User: The target is a carboxypeptidase regulatory-like domain-containing protein from Betaproteobacteria: MNKKFLLPGLVIAAITFGSFATGARAGDGPIVHEAGGLSYVSGGVGEESLQRLREQVSEFNLKLVFAMASGEFLSNVRVAIADGKGKTLLEAISDGPWFLAKLPVGKYRVVATYAGKAIERSVAVDATALNTVDFRWEHE

The starting design is an 84-residue minibinder: MSFEEFLELISREVEEIVQEYSEARQRMFRQINRQFIRRLRRAPDARSRVRAFRAFVRDMNNAGKYPKNPKFRRLFRLILRRIQ

Predicted structure:
């Protein structure tokens, strides 16, 4: 009886390959994703979401901020981060104006695309200081 | 109308207004509205409802510069009159 051979192991294996929700939170807490030694979280739609992200900022060393030049917050920004050799390390869609990432020390190329318009930045990340990088679009 | 009918009215009005905006902004406005509706349901008194409302107005402005849209201003006035 029972299907030990098939089901519990598969669920555990799926957790090891995918983004992890390291805690189901009561309410609208952001979900931290982990893959390949990288972690990231996005959000910030609404002051409560921003406050929860502020409480986690010390766990990250890169912060991307997405807004219009006129100041409106943006979400649904496509983010691609590549290392100095051009290898893509991370591709994700932002869930709000903030995108926090923990990356190994080094240099990276970040491409953020909103409404088909891409902005590219070269960034450097160190182990302890948060690097904040603004992405601003002139028109939707 | 009942309180629940009022909450449904707010959400219908928001849905009508947000059709003027891009899909990305519609997602932000809907997320802000869901949080507001939850806070109104949980508010124990008028002071708490007004606090929730002030956050709602600020969050909508951050997402879409509400002063340029008279439909948002009218919705905000309607809500404020009911929750005090």
């Amino acid at each position: 009886m029972n299907k030990k051979f098939l089901l519990p192991g598969l669920v555990i294996a799926a957790i090891t390959f995918g983004s992890f929700a390291t805690g189901a939170r009561a309410g609208d807490g952001p979900i931290v994703h982990e893959a390949g030694g990288l972690s990231y979280v996005s959000g910030g739609v609404g002051e409560e979401s921003l406050q929860r992200l502020r409480e986690q900022v010390s766990e990250f060393n890169l912060k991307l901020v997405f807004a219009m030049a006129s100041g409106e917050f943006l979400s649904n920004v496509r983010v691609a981060i590549a290392d100095g050799k051009g290898k893509t390390l991370l591709e994700a869609i932002s869930d709000g104006p903030w995108f926090l990432a923990k990356l190994p020390v080094g240099k990276y190329r970040v491409v953020a695309t909103y409404a088909g318009k891409a902005i590219e930045r070269s960034v450097a990340v160190d182990a302890t200081a948060l690097n904040t990088v603004d992405f601003r679009w002139e028109h939707e | 109308m009942s309180f629940e009918e009022f909450l449904e009215l707010i959400s219908r009005e928001v849905e009508e207004i947000v059709q003027e905006y891009s899909e990305a902004r519609q997602r932000m406005f809907r997320q802000i509205n869901r949080q507001f509706i939850r806070r109104l349901r949980r508010a124990p008194d008028a002071r708490s409802r007004v606090r929730a409302f002030r956050a709602f107005v600020r969050d909508m402005n951050n997402a879409g510069k509400y002063p340029k849209n008279p439909k948002f201003r009218r919705l905000f006035r309607l809500i404020l009159r009911r929750i005090q």

How does it sit on the target?

Model: Mainly through its second and third helices. Binder Met28 lies against target Val45, Phe73, Leu74 and Ser75, with binder Gln31 and Ile32 also touching Val45. Binder Arg25 and Asn62 hydrogen-bond to the backbone of target Phe73, while binder Arg25 and Arg39 form salt bridges with target Glu140 and Glu48, respectively. All structures and outcomes here are computed, not measured.

User: Should A24N be considered a gain-of-binding variant?

Model: Yes, it is predicted to gain binding. Binder Ala24, in the second helix, only grazes target Ser75, Asn76 and Tyr114. Asparagine hydrogen-bonds to the Ser75 backbone and rests against Tyr114. A small amide seems to suit this polar spot, even though binder Arg27 loses its hydrogen bond to target Asn76. A24N enters the working design, the best so far and the basis for the next round.

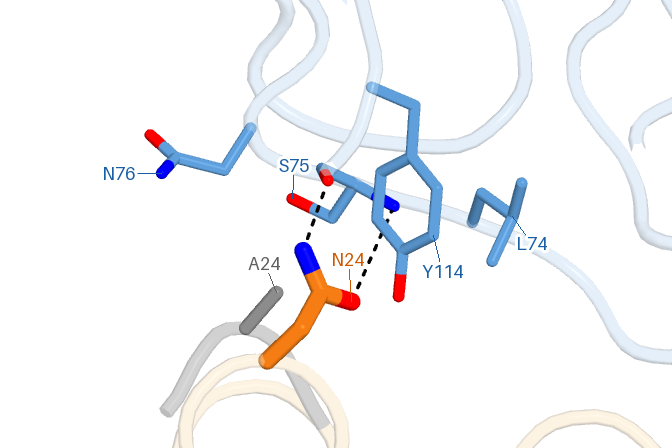
A24N, with the old side chain gray, the new one orange, and target Leu74, Ser75, Asn76 and Tyr114 blue. The close-ups each come from a single predicted structure, whose polar contacts are dashed; the text follows the consensus of the predictions, so the two can differ.

User: Does R34E weaken the interaction with the target?

Model: No, the predicted interaction is essentially unaffected. Neither arginine nor glutamate keeps a target contact at this second-helix position, which probably explains why reversing the charge matters little. Arg34 stays.

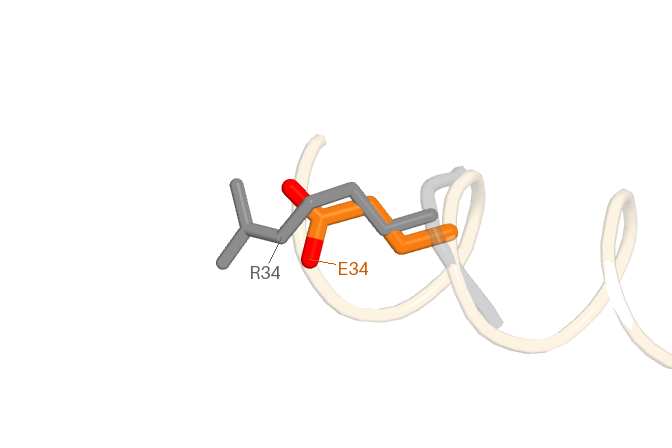
R34E, with no target residue close enough to draw.

User: Is R25K worse at binding than the working design?

Model: Yes, it is predicted to be worse. Binder Arg25, in the second helix, reaches both target Glu140 and the Phe73 backbone. Lysine forms salt bridges with target Glu72 and Glu140 but drops the backbone bond, and binder Asn24 loses its bond to target Ser75. Extra charge pairing apparently fails to cover those losses, so Arg25 stays.

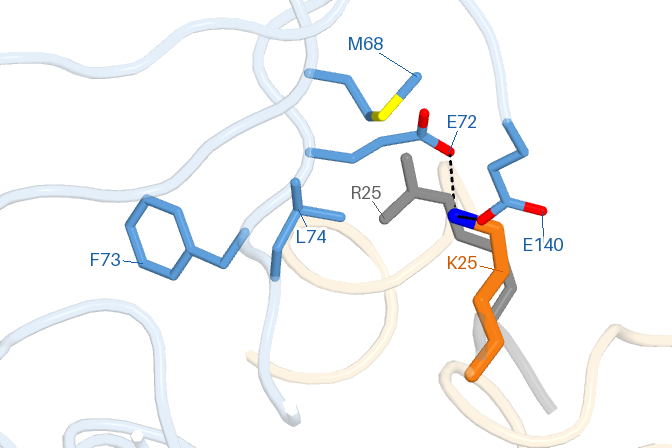
R25K beside target Met68, Glu72, Phe73, Leu74 and Glu140.

User: Does N62I leave affinity intact?

Model: No, predicted affinity drops. In the third helix, both residues lean on target Phe73 and share a backbone-to-backbone hydrogen bond with it, so the contacts do not explain the drop. The binder keeps Asn62.

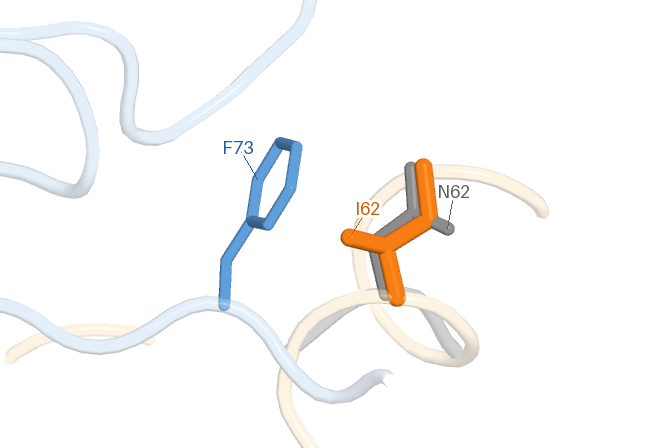
N62I beside target Phe73.

User: Does M28W count as a gain in binding?

Model: No, it is predicted to lose a great deal. Binder Met28 nestles among target Val45, Phe73, Leu74 and Ser75, whereas the tryptophan variant cannot be placed reliably on the target. A bulky, rigid ring probably cannot fit where flexible methionine does. Met28 stays.

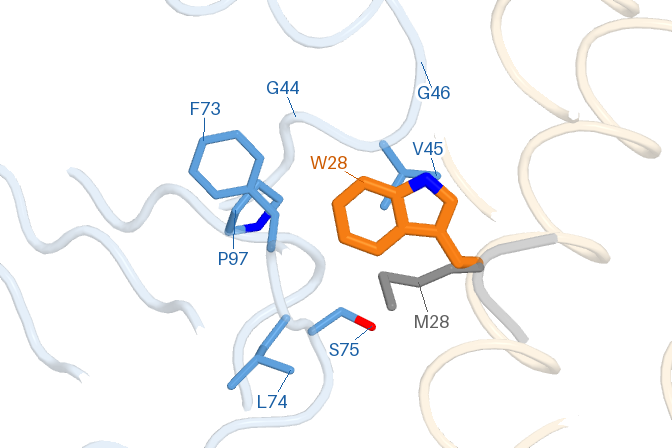
M28W among target residues including Val45, Phe73, Leu74 and Ser75.

User: Does S22L weaken the interaction?

Model: No, the modelled interaction hardly changes. Binder Ser22, in the loop before the second helix, only brushes target Glu140 in the working design. Leucine makes fuller contact, but a hydrocarbon presumably gains little against a charged residue. Ser22 stays.

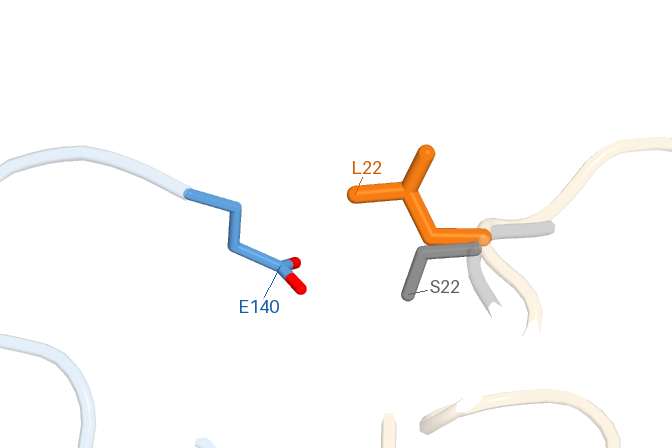
S22L beside target Glu140.

User: Is N24H worse at binding than the working design?

Model: Yes, far worse in the predictions. Histidine keeps asparagine's bond to the target Ser75 backbone, adds one to Tyr114, and presses against Leu74, Ser75 and Tyr114. However, binder Met28 loses contact with target Leu74 and Ser75. The larger ring may make its contacts at the expense of more valuable ones. Asn24 stays.

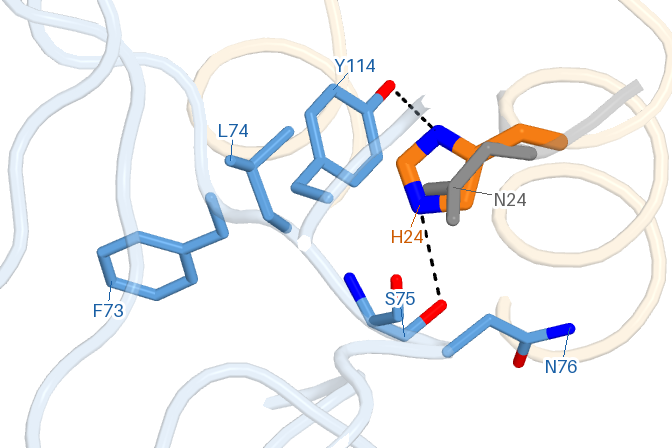
N24H with target Phe73, Leu74, Ser75, Asn76 and Tyr114.

User: Does R25S leave affinity intact?

Model: Yes, predicted affinity is intact. Serine gives up arginine's links to target Phe73 and Glu140, but binder Asn24 now bonds to the Phe73 backbone and touches target Leu74, while binder Arg27 bonds to target Ser75. These neighbors may compensate in a way they do not with lysine. The working design keeps Arg25.

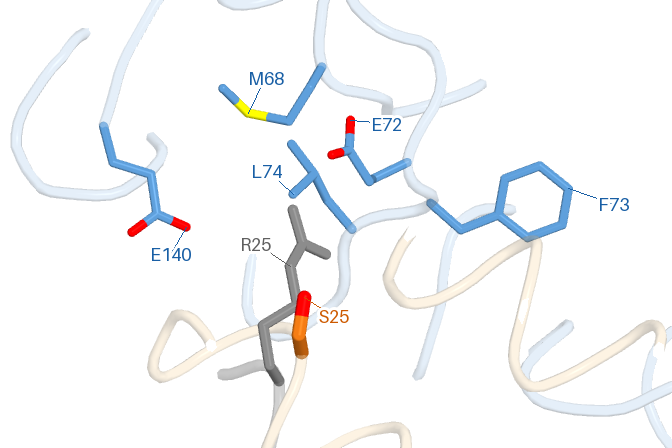
R25S with target Met68, Glu72, Phe73, Leu74 and Glu140.

User: Should I32N be considered a gain-of-binding variant?

Model: No, it is expected to lose binding. Binder Ile32, in the second helix, sits against target Val45, while asparagine only skims Val45 and Gly46. Binder Gln31 gains a bond to the Val45 backbone, and binder Asn24 loses contact with target Tyr114. A polar amide is probably a poor partner for valine's side chain. Ile32 stays.

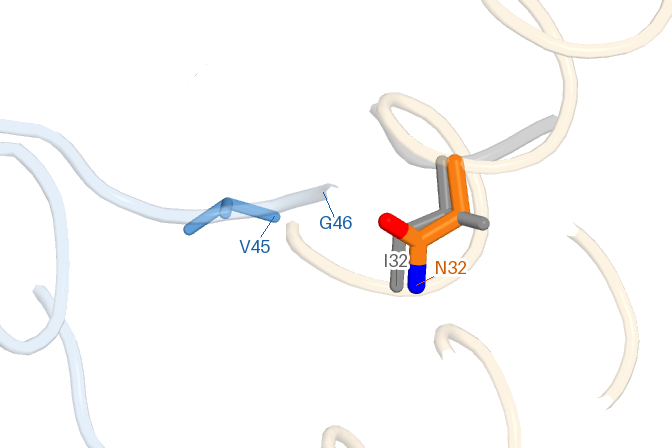
I32N beside target Val45 and Gly46.

User: Does I32V weaken the interaction?

Model: No, the computed interaction is essentially unaffected. Valine also just skims target Val45 and Gly46, with the same changes at binder Gln31 and Asn24 as in the previous round. The differing outcomes suggest that staying nonpolar matters more here than isoleucine's full reach. Ile32 is retained.

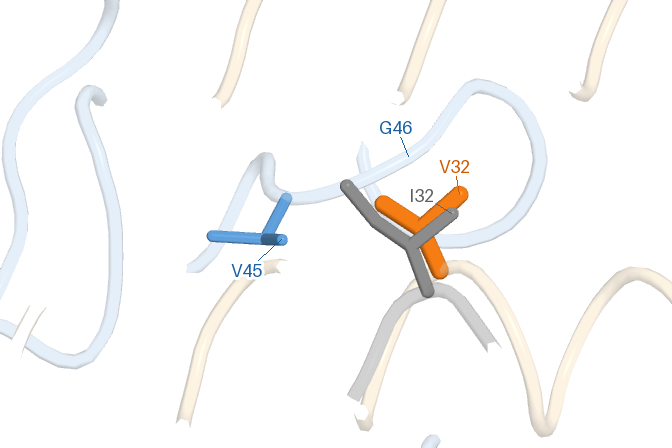
I32V beside target Val45 and Gly46.

User: Is M28A worse at binding than the working design?

Model: Yes, it is predicted to be far worse, and no dependable arrangement on the target emerges. Alanine's methyl group is probably too short to replace methionine against target Val45 and the Phe73 to Ser75 stretch. Met28 stays.

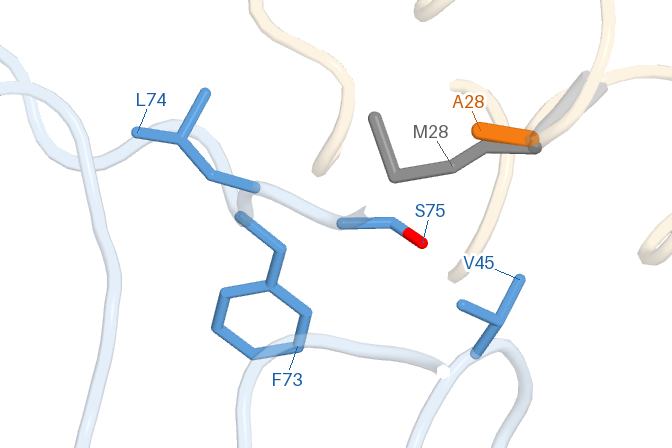
M28A laid onto the earlier design's pose, with target Val45, Phe73, Leu74 and Ser75.

User: Does K65S leave affinity intact?

Model: Yes, computed affinity holds. Binder Lys65, in the loop after the third helix, bonds to the target Ser70 backbone and lies against Glu72. Serine has no lasting target contact, so those interactions appear dispensable. With no gain, Lys65 stays.

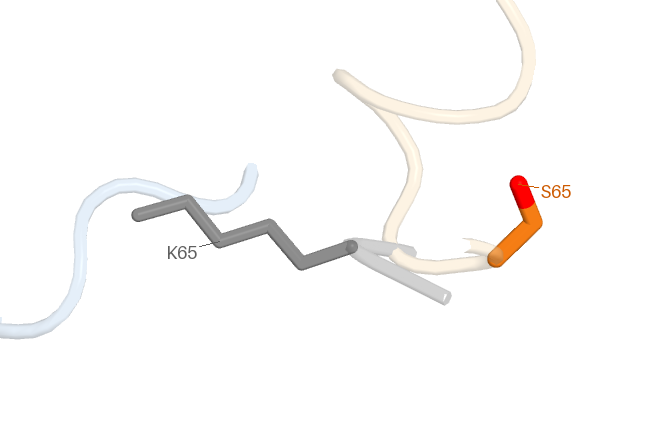
K65S, with the old binder laid onto the new pose and no target residue near enough to draw.

User: Is Y66A a gain-of-binding replacement?

Model: Yes, the predicted gain is large. Neither tyrosine nor alanine at this binder loop position keeps contact with the target, so the contacts offer no explanation. Removing the ring might let the loop settle differently, but that is conjecture. Y66A joins A24N in the working design.

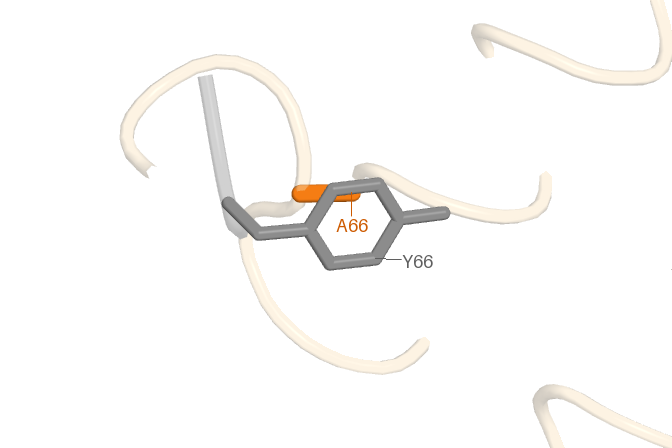
Y66A, with no target residue close enough to draw.

User: Does A55I weaken the interaction?

Model: No, the interaction is predicted to tighten. Binder Ala55, in the third helix, scarcely reaches target Glu47, whereas isoleucine rests against it, plausibly along its nonpolar stem. The binder also shifts: its Asn24 gains a hydrogen bond to target Tyr114, and its Gln35 meets target Gly46 and Glu48. Both the added bulk and the repositioning may contribute. A55I is carried forward.

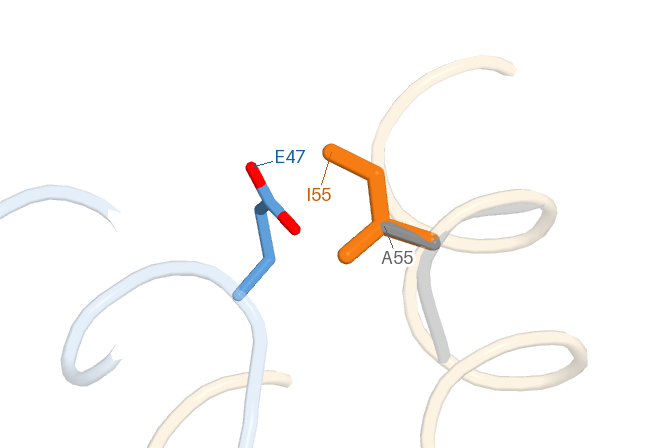
A55I beside target Glu47, with the old binder laid onto the new pose.

User: Is R73K worse at binding than the working design?

Model: No, they are comparable in the predictions. Binder Arg73 is in the fourth helix, and neither it nor lysine holds a target contact. The pose shifts, but this charge-preserving replacement brings no advantage and is not kept.

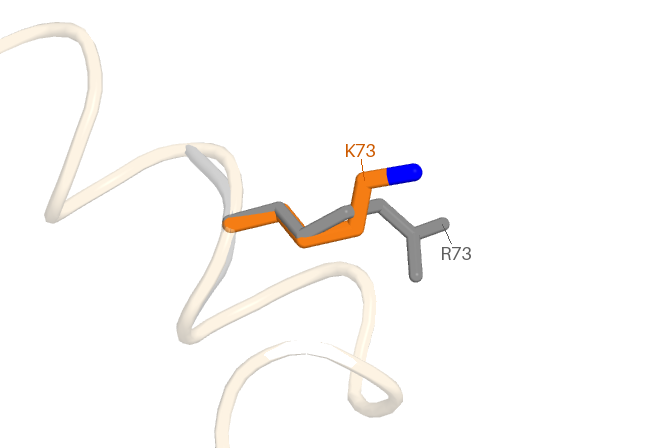
R73K, with the old binder laid onto the new pose and no target residue within drawing range.

User: Does R34V leave affinity intact?

Model: Yes, modelled affinity is intact, although the binder moves. Like arginine and glutamate, valine finds no stable target partner from this second-helix position. Arg34 stays.

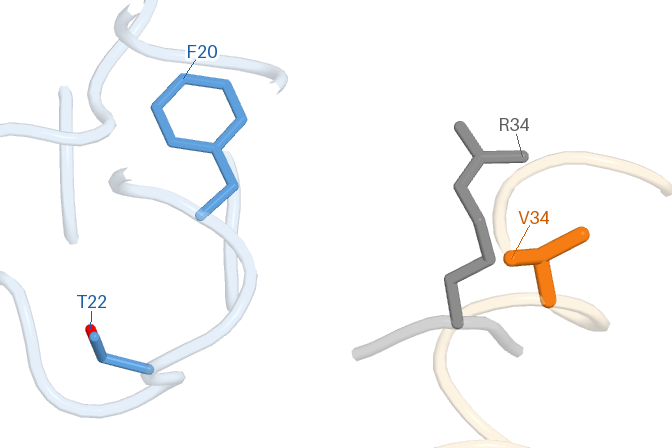
R34V with target Phe20 and Thr22.

User: Should M28I be considered a gain-of-binding variant?

Model: No, the predicted loss is large. Isoleucine still touches target Phe73, Leu74 and Ser75, but misses Val45. The pose shifts, and although binder Ala63 meets target Phe73, binder Asn24 loses its bonds to target Ser75 and binder Gln35 leaves target Gly46. A shorter, branched side chain seems unable to span these target loops. Met28 stays.

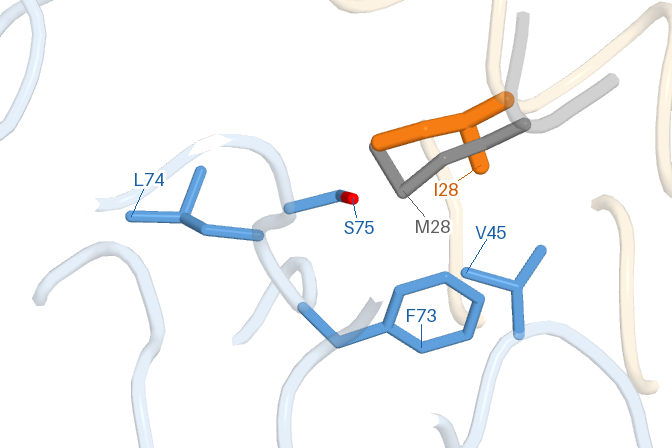
M28I among target Val45, Phe73, Leu74 and Ser75.

User: Does L9I weaken the interaction?

Model: No, the predicted interaction is about the same, despite a change in pose. Neither leucine nor the similarly nonpolar isoleucine engages the target consistently from the binder's first helix. Leu9 stays.

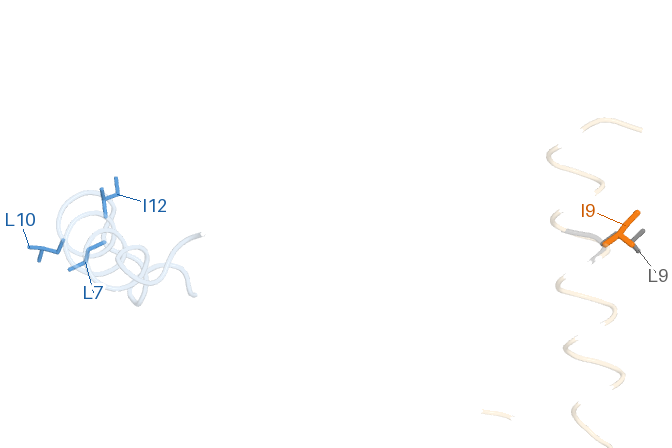
L9I with target Leu7, Leu10 and Ile12.

User: Which design comes out best overall?

Model: A24N+A55I+Y66A, which ranks far above the start and has a confidently predicted interface. Its sequence is: MSFEEFLELISREVEEIVQEYSENRQRMFRQINRQFIRRLRRAPDARSRVRAFRIFVRDMNNAGKAPKNPKFRRLFRLILRRIQ

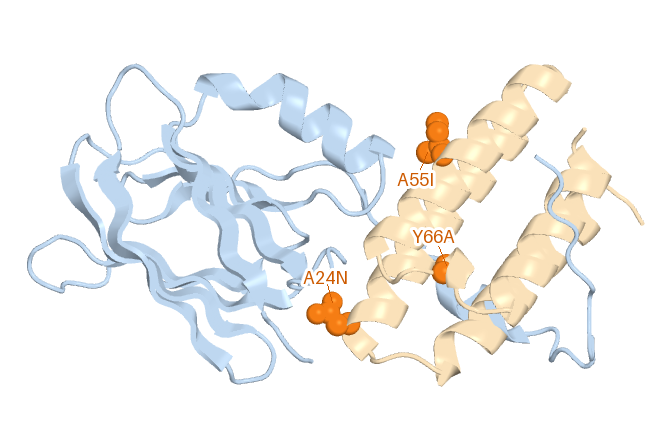
The final complex, with the target pale blue, the binder pale orange, and the side chains changed by A24N+A55I+Y66A as orange spheres.

User: What does this target want from a binder?

Model: The predictions favor a long, flexible, nonpolar side chain at binder position 28, bridging target Val45 and the Phe73 to Ser75 loop. Methionine does this, while alanine, isoleucine and tryptophan all fare far worse. They also favor isoleucine or valine at binder position 32, near target Val45, and isoleucine over alanine at 55, against target Glu47.

Around that center, they favor hydrogen bonds to the target's loop backbone, from binder Asn24 to Ser75 and from binder Arg25 and Asn62 to Phe73. Serine is tolerated at 25, perhaps because neighbors take over. Binder Arg38 and Arg58 pair with target Glu48 and Glu47 in the final design, though no round tests their worth. Away from direct contact, alanine is strongly favored over tyrosine at binder position 66, while the replacements tried at 9, 22, 34, 65 and 73 matter little.

The predictions argue against replacing binder Met28, and against histidine at 24, lysine at 25, asparagine at 32 and isoleucine at 62. Added contacts appear to be a poor trade when they disturb the methionine or the backbone hydrogen bonds around it.